The target was a bacterial DUF507 family protein.

Target sequence: MKLSEARILYLARESLTRLRDEKLAQIRNFQVALRDARELLAEWVDKGDAIDLAVRKKIASLKRGVVEGSAEWSILYRRYREEELRKKGPQQ

Starting binder sequence: MKEEEFKKIYKEFLEEFIEELSGGDEKLKEKLLEQIDERIDEYFSEAMQFADKVLSHEEVKDEDNAIIRLLKWHAEFKVELLIARQ

Modelled complex:
Amino acid sequence: MKLSEARILYLARESLTRLRDEKLAQIRNFQVALRDARELLAEWVDKGDAIDLAVRKKIASLKRGVVEGSAEWSILYRRYREEELRKKGPQQ
Amino acid sequence: MKEEEFKKIYKEFLEEFIEELSGGDEKLKEKLLEQIDERIDEYFSEAMQFADKVLSHEEVKDEDNAIIRLLKWHAEFKVELLIARQ
């Protein structure tokens, strides 16, 4: 199941609206701020999907054939995921 | 407010949303709680980048509370994303 664009928009809009309504910040251009917030959240969704795919491909390329769901697979996934995150920044 | 206090608050938000959004599925809840314990530094770094991005061009009136509000909304986003990836 996928986090929808409408849900991402809602979360970004609500966060900005609350900041303004509670007078915690003065929003100079609401539409620009909303666009920037929504794009960042969407970017993290896309990066997380890309990291997962890259890690799965690395494990699948191993000569010894590591089966998904095995203890070894889980250890490798965790290790390779950390490597990918260091290259692309925090995700998921 | 110190960074460690913000991280504690963010983690508490994650835990609250996990409880709310897991729909009574104890296996899902336990899995997500373990995952956030393991990855809290990563998730908190993302949350602070979100807060920084949103506030970077704005006139901030109450920085601590502005950050806390943005951490809350990021926590909801993060938990929804984690559940969607199950």

All structures here were predicted, and every verdict on binding was computed from them rather than measured.

Predicted affinity for the target improved greatly after W73Y. In the binder's third helix, the tryptophan had rested against target L11, E14 and S15. Tyrosine traded L11 for R18, and binder F77 picked up target W44, so the smaller ring may have let the helix settle differently. This mutant became the current lead.

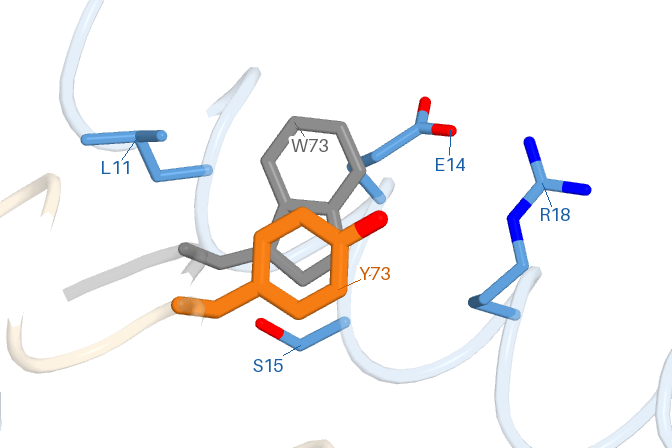
W73Y beside target L11, E14, S15 and R18, with the old side chain in gray, the new one in orange and target residues in blue. Each close-up shows one of several predicted models, with close polar atoms joined by dashes; the text follows the consensus of the predictions, so the two can differ.

The A66Y mutant was predicted to bind far less strongly than the current lead. This third-helix alanine had only grazed target L19 and L24, while tyrosine pressed on both and on A25. Binder E58, E59 and K61 lost their hydrogen bonds to the target backbone, suggesting that the ring pried apart the paired binder and target strands.

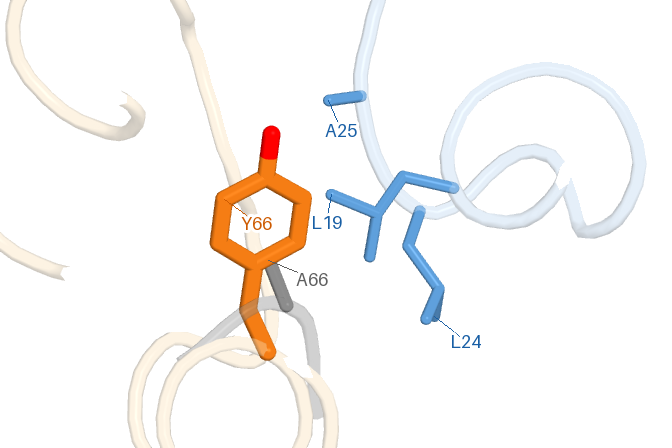
A66Y with target L19, L24 and A25.

With V54I, the modelled binder held the target about as firmly as before. The second-helix valine had sat at the edge of contact with target L16, L19 and A37. Isoleucine's extra carbon brought it against A37, apparently too small a change to matter, and the mutation was not kept.

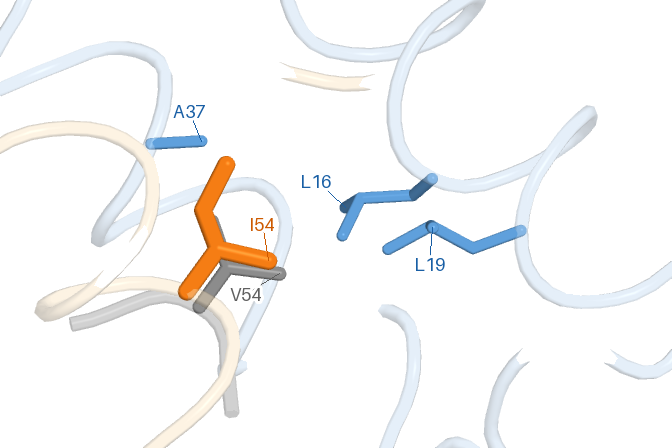
V54I among target L16, L19 and A37.

Next came L55V, and the prediction was much weaker binding. Leucine, in the second helix, had brushed target L19 and A25, whereas valine made no lasting contact. Binder K61 slipped off target L24 and A25, and binder D62 lost its backbone hydrogen bond with L24. The leucine may have been supporting that loop despite touching the target so lightly.

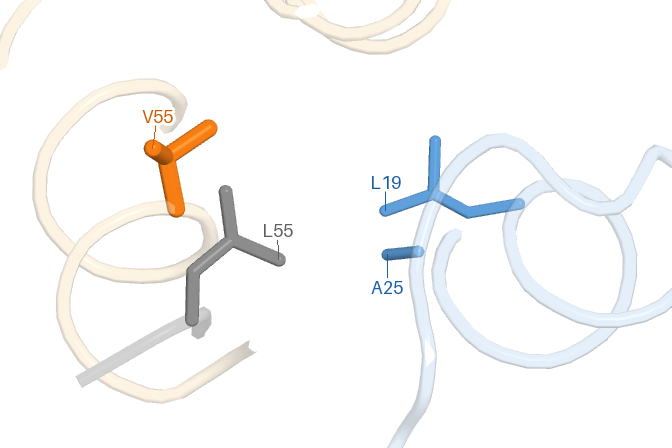
L55V near target L19 and A25.

The E76A mutant came out level with the current lead in predicted affinity. Alanine removed a salt bridge from the third helix to target R7 and most of the contact with target L11, while binder F77 left target W44. The salt bridge seemed to bring little net benefit, as is common for charges exposed to water. The lead kept E76.

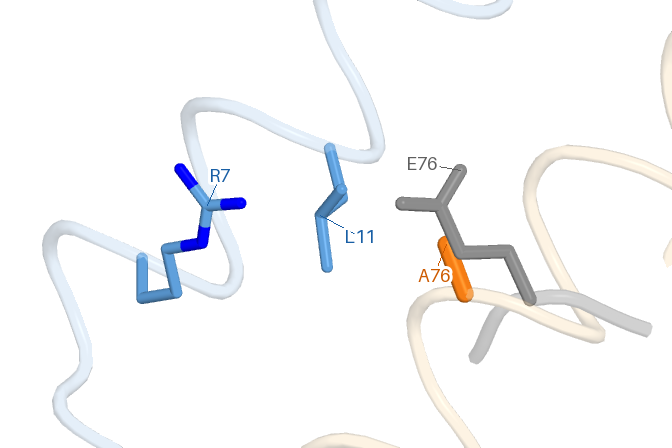
E76A with target R7 and L11.

Given E58V, binding was expected to improve. On the binder's strand, glutamate had leaned on target I27 and hydrogen-bonded to the backbone of R28. Valine touched both A25 and I27, and the backbones of binder S56, H57 and V58 all bonded to R28. Branched at its first side-chain carbon, valine suits strands, which plausibly tightened the pairing. This mutant became the current lead, carrying W73Y and E58V.

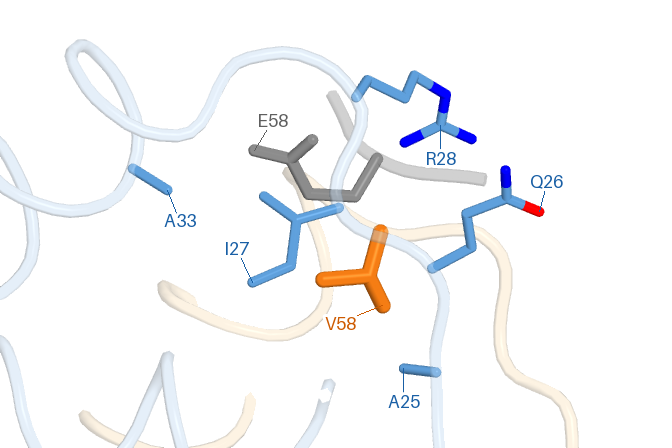
E58V alongside target A25, Q26, I27, R28 and A33.

Computed affinity fell after A66V and R85L were made together in the third helix. V66 pressed on target L19 and L24, which alanine had only skimmed, and binder K61 lost its backbone bond with L24. L85 still touched target G48 but gave up arginine's salt bridge to D49 and hydrogen bond to the V45 backbone. Either mutation could have been responsible.

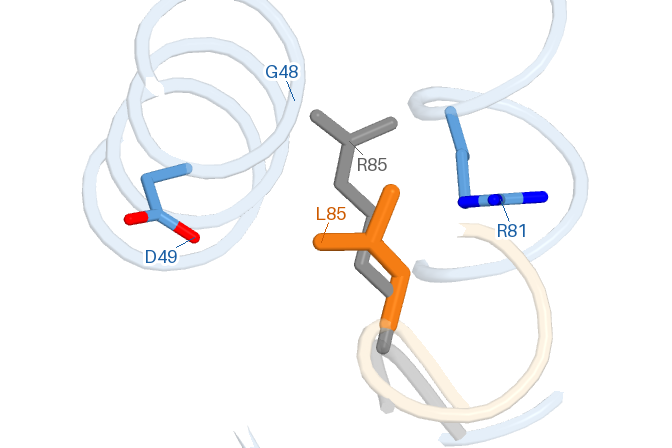
R85L near target G48, D49 and R81, with the old binder laid onto the new pose.

The N65Y mutant bound less strongly than the current lead in the prediction. Both side chains lay against target L24 from the third helix, so the ring found no new partner. Binder K61 lost its packing and backbone bond with L24, and binder F50 lost target W44. The added bulk may have unsettled the neighboring loop.

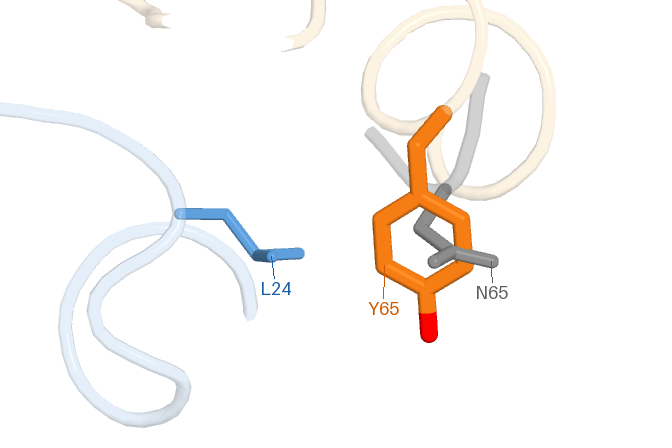
N65Y next to target L24.

With Y73W and E76R together, the binder was predicted to hold the target more firmly. The restored tryptophan gave up a hydrogen bond that tyrosine had by then formed with target R18, but covered L11 as well as E14, S15 and R18. Binder L70 also gained target S15. R76 stayed on target L11 while replacing the salt bridge to R7 with a nearby like charge.

These contacts did not readily explain the gain, especially as tyrosine had done so much better earlier, and neither mutation was tested alone in this background. Both went into the current lead, alongside E58V.

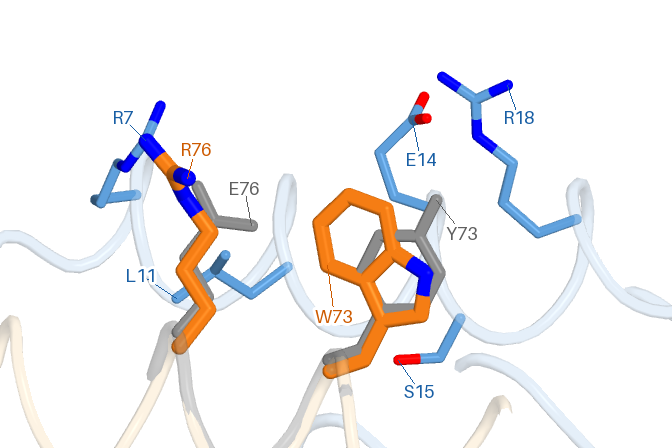
Y73W and E76R with target R7, L11, E14, S15 and R18.

For R39E, the predicted call was no real change in binding. The second-helix arginine had sat close to the like charge of target R81, and glutamate turned that into a salt bridge. However, binder E42 lost its own bridge to R81, and binder E38 stopped packing against target R78. One pairing seemed simply to replace another, and the lead stood.

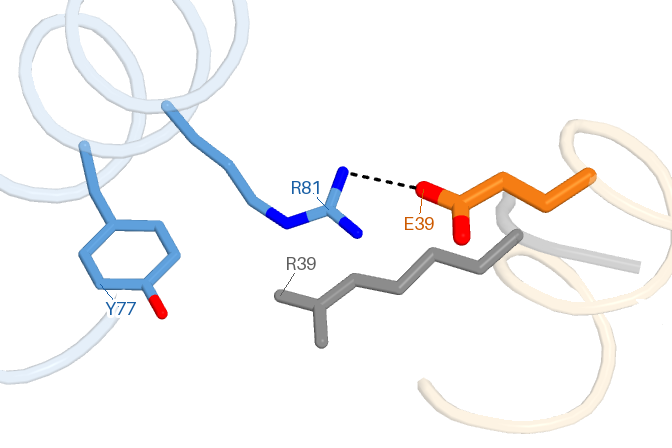
R39E near target Y77 and R81.

The double mutant K61L and R69L roughly matched the current lead in computed affinity. In the loop, L61 let go of target Q26 but kept L24 and A25, including the backbone bond with L24. In the third helix, L69 stayed on target R18 and exchanged a salt bridge with E22 for contact with L19 and L24, while binder L70 lost target S15 and L19. Gains and losses may have cancelled, and neither mutation was kept.

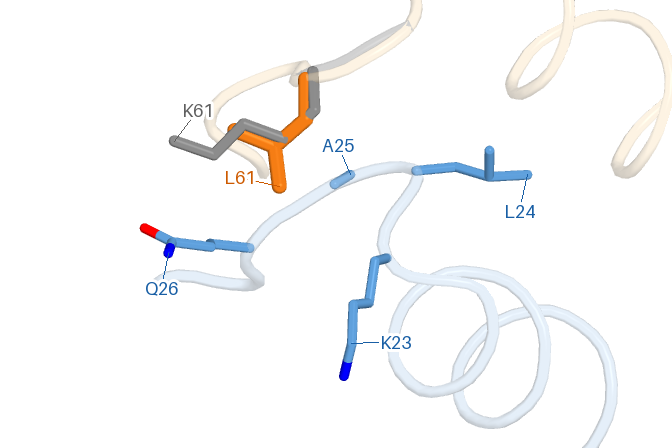
K61L beside target K23, L24, A25 and Q26.

Given E59F and R76Q, the expected binding was greatly diminished. On the strand, F59 made the same backbone bond with target Q26 as glutamate had and added nothing. Q76 scarcely reached target R7 or L11, where arginine had rested on L11. Binder L70 lost target S15, and binder H74 and F77 lost target W44. That hinted at a loosened third helix, though the blame could not be assigned to either mutation.

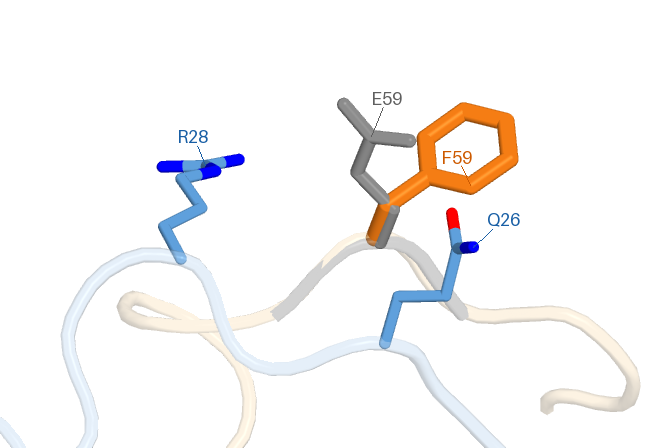
E59F with target Q26 and R28.

Modelled affinity was reduced after V58W. Tryptophan kept valine's contacts with target A25 and I27 and spread onto L16, L19, R20 and Q26. Yet the backbones of binder residues 56 and 58 no longer bonded to target R28. A wider footprint apparently did not make up for a poorer fit along the strand.

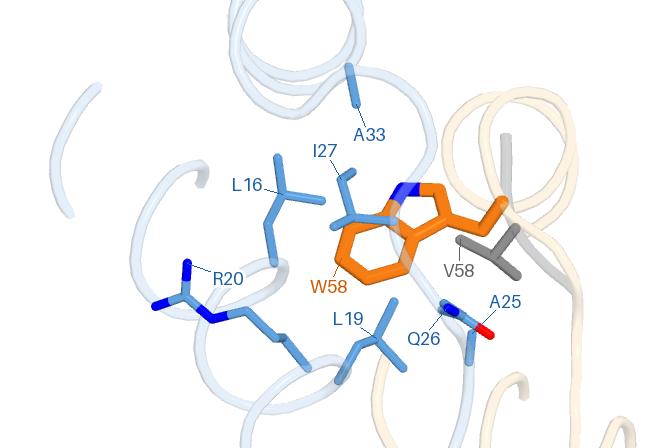
V58W among target L16, L19, R20, A25, Q26, I27 and A33.

The F50I mutant was computed to bind far less strongly than the current lead. From the second helix, phenylalanine had spanned target S15, A37, L41 and W44. Isoleucine kept the last two and added L40, but lost S15 and A37. Binder V54 also left target L16, and binder S56 and H57 lost their bonds to target R28, suggesting that the ring had seated this whole stretch.

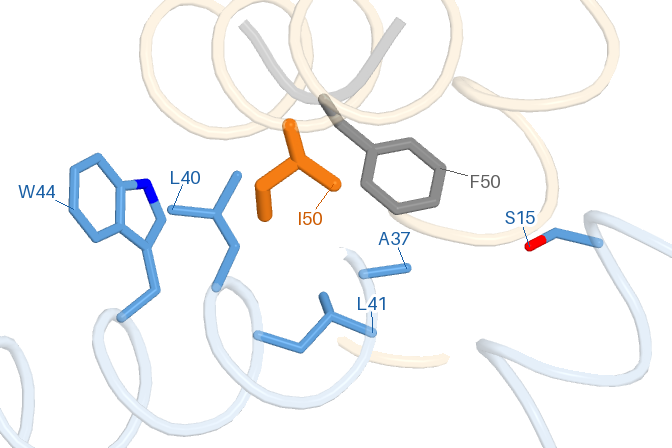
F50I with target S15, A37, L40, L41 and W44.

With A66R, the modelled binder held the target less firmly. Arginine went beyond alanine's light touch to lie against target L19 and L24, and it hydrogen-bonded to the L24 backbone. Binder K61 lost its own bond there, and binder V58 came off target I27. The long side chain appeared to compete with the existing pairing.

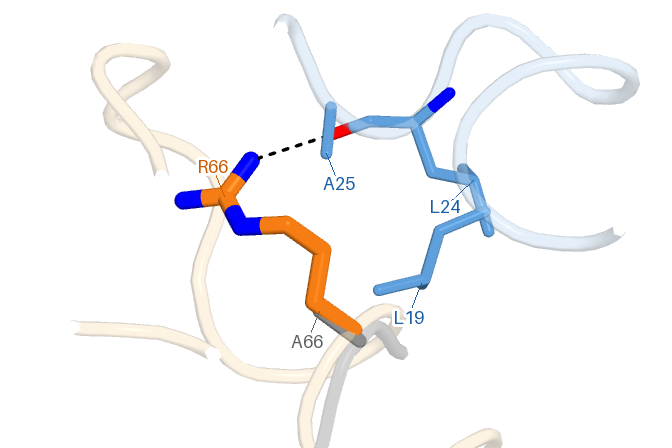
A66R beside target L19, L24 and A25.

On V58Y, the predicted verdict was a large drop in binding. Tyrosine added target L16, L19 and Q26 to valine's A25 and I27, but its backbone lost the bond to R28, and binder K61 lost target A25. As with tryptophan, the ring was probably too bulky, although the contacts did not show why tyrosine cost more.

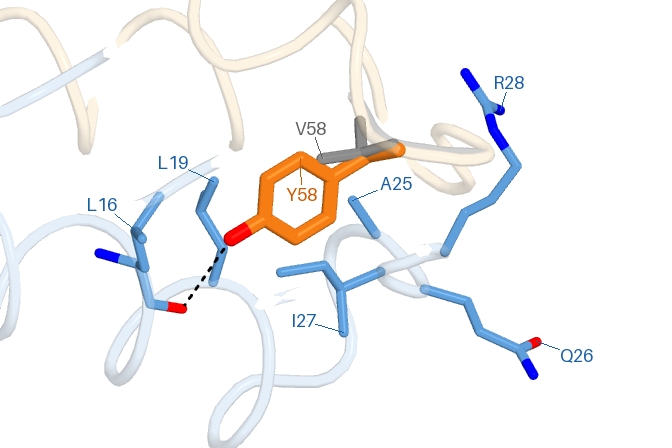
V58Y among target L16, L19, A25, Q26, I27 and R28.

The A66M mutant showed a large loss of predicted affinity. Methionine settled against target L19 and L24, which alanine had hardly reached, while binder V58 and K61 lost their backbone bonds to target R28 and L24, respectively. Even a flexible, greasy side chain facing two leucines seemed to need more room than the site offered.

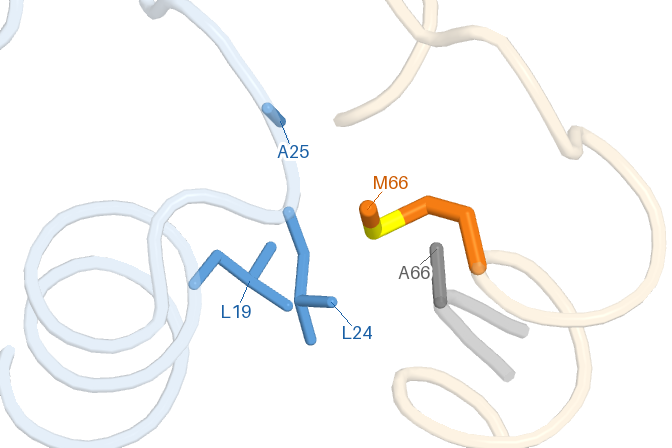
A66M with target L19, L24 and A25.

Given H57K, weaker binding was expected. At the end of the second helix, histidine had nestled against target V32, A33 and D36, hydrogen-bonding to D36 and, backbone to backbone, to R28. Lysine kept A33 and formed a salt bridge with D36, but binder residues 56 through 58 all lost their bonds to R28. The new charge pair apparently could not replace that network.

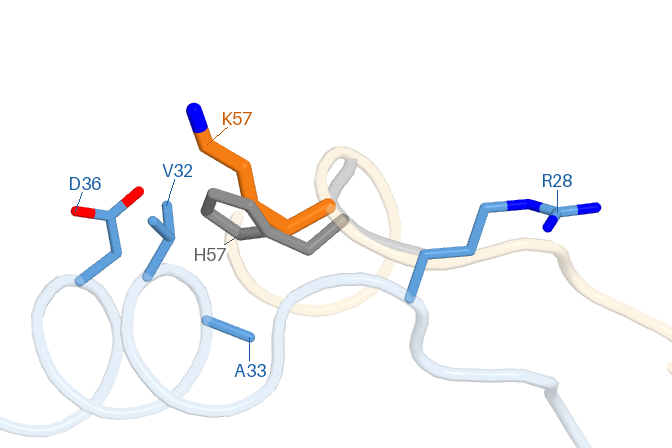
H57K near target R28, V32, A33 and D36.

The best design overall was the lead that emerged from Y73W and E76R, and its predicted binding was far better than the start's. Because position 73 had returned to tryptophan, it differed from the start only by E58V and E76R.

Final binder sequence: MKEEEFKKIYKEFLEEFIEELSGGDEKLKEKLLEQIDERIDEYFSEAMQFADKVLSHVEVKDEDNAIIRLLKWHARFKVELLIARQ

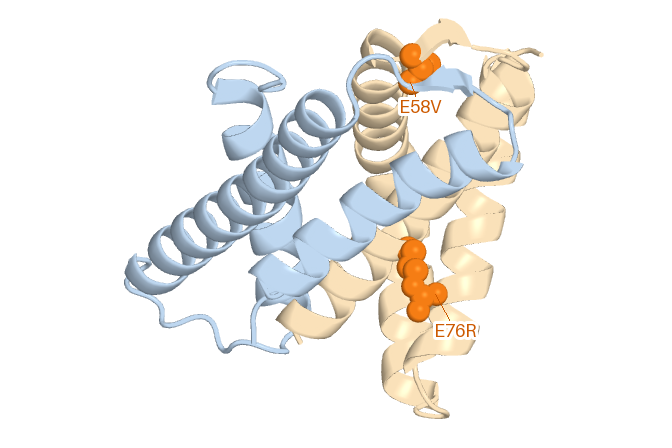
The whole final complex, with the target in pale blue, the binder in pale orange and the side chains that differ from the start as orange spheres.

The predictions favored a binder whose backbone, from S56 to D62, stayed hydrogen-bonded along target L24 to R28. That meant compact valine at binder position 58 over glutamate or a large ring, histidine over lysine at 57, and leucine over valine at 55. Position 66 did best as alanine: every mutant with a larger residue there fared worse and lost the backbone bond between binder K61 and target L24, as did the one with tyrosine at 65.

Against the target's helices, the favored binder used aromatic side chains, with F50 reaching across target S15, A37, L41 and W44, and tryptophan or tyrosine at 73 depending on context. Binder position 76 carried arginine in the best design, though its benefit was never isolated. Binder F77 and L81 covered a hydrophobic patch around target L3 and V45, and binder R85 paired with target D49, but none was tested alone. Changing salt bridges at binder positions 39, 69 and, with alanine, 76 made little predicted difference. The main thing to avoid was extra bulk near the strand that gained side-chain contact at the expense of backbone hydrogen bonds.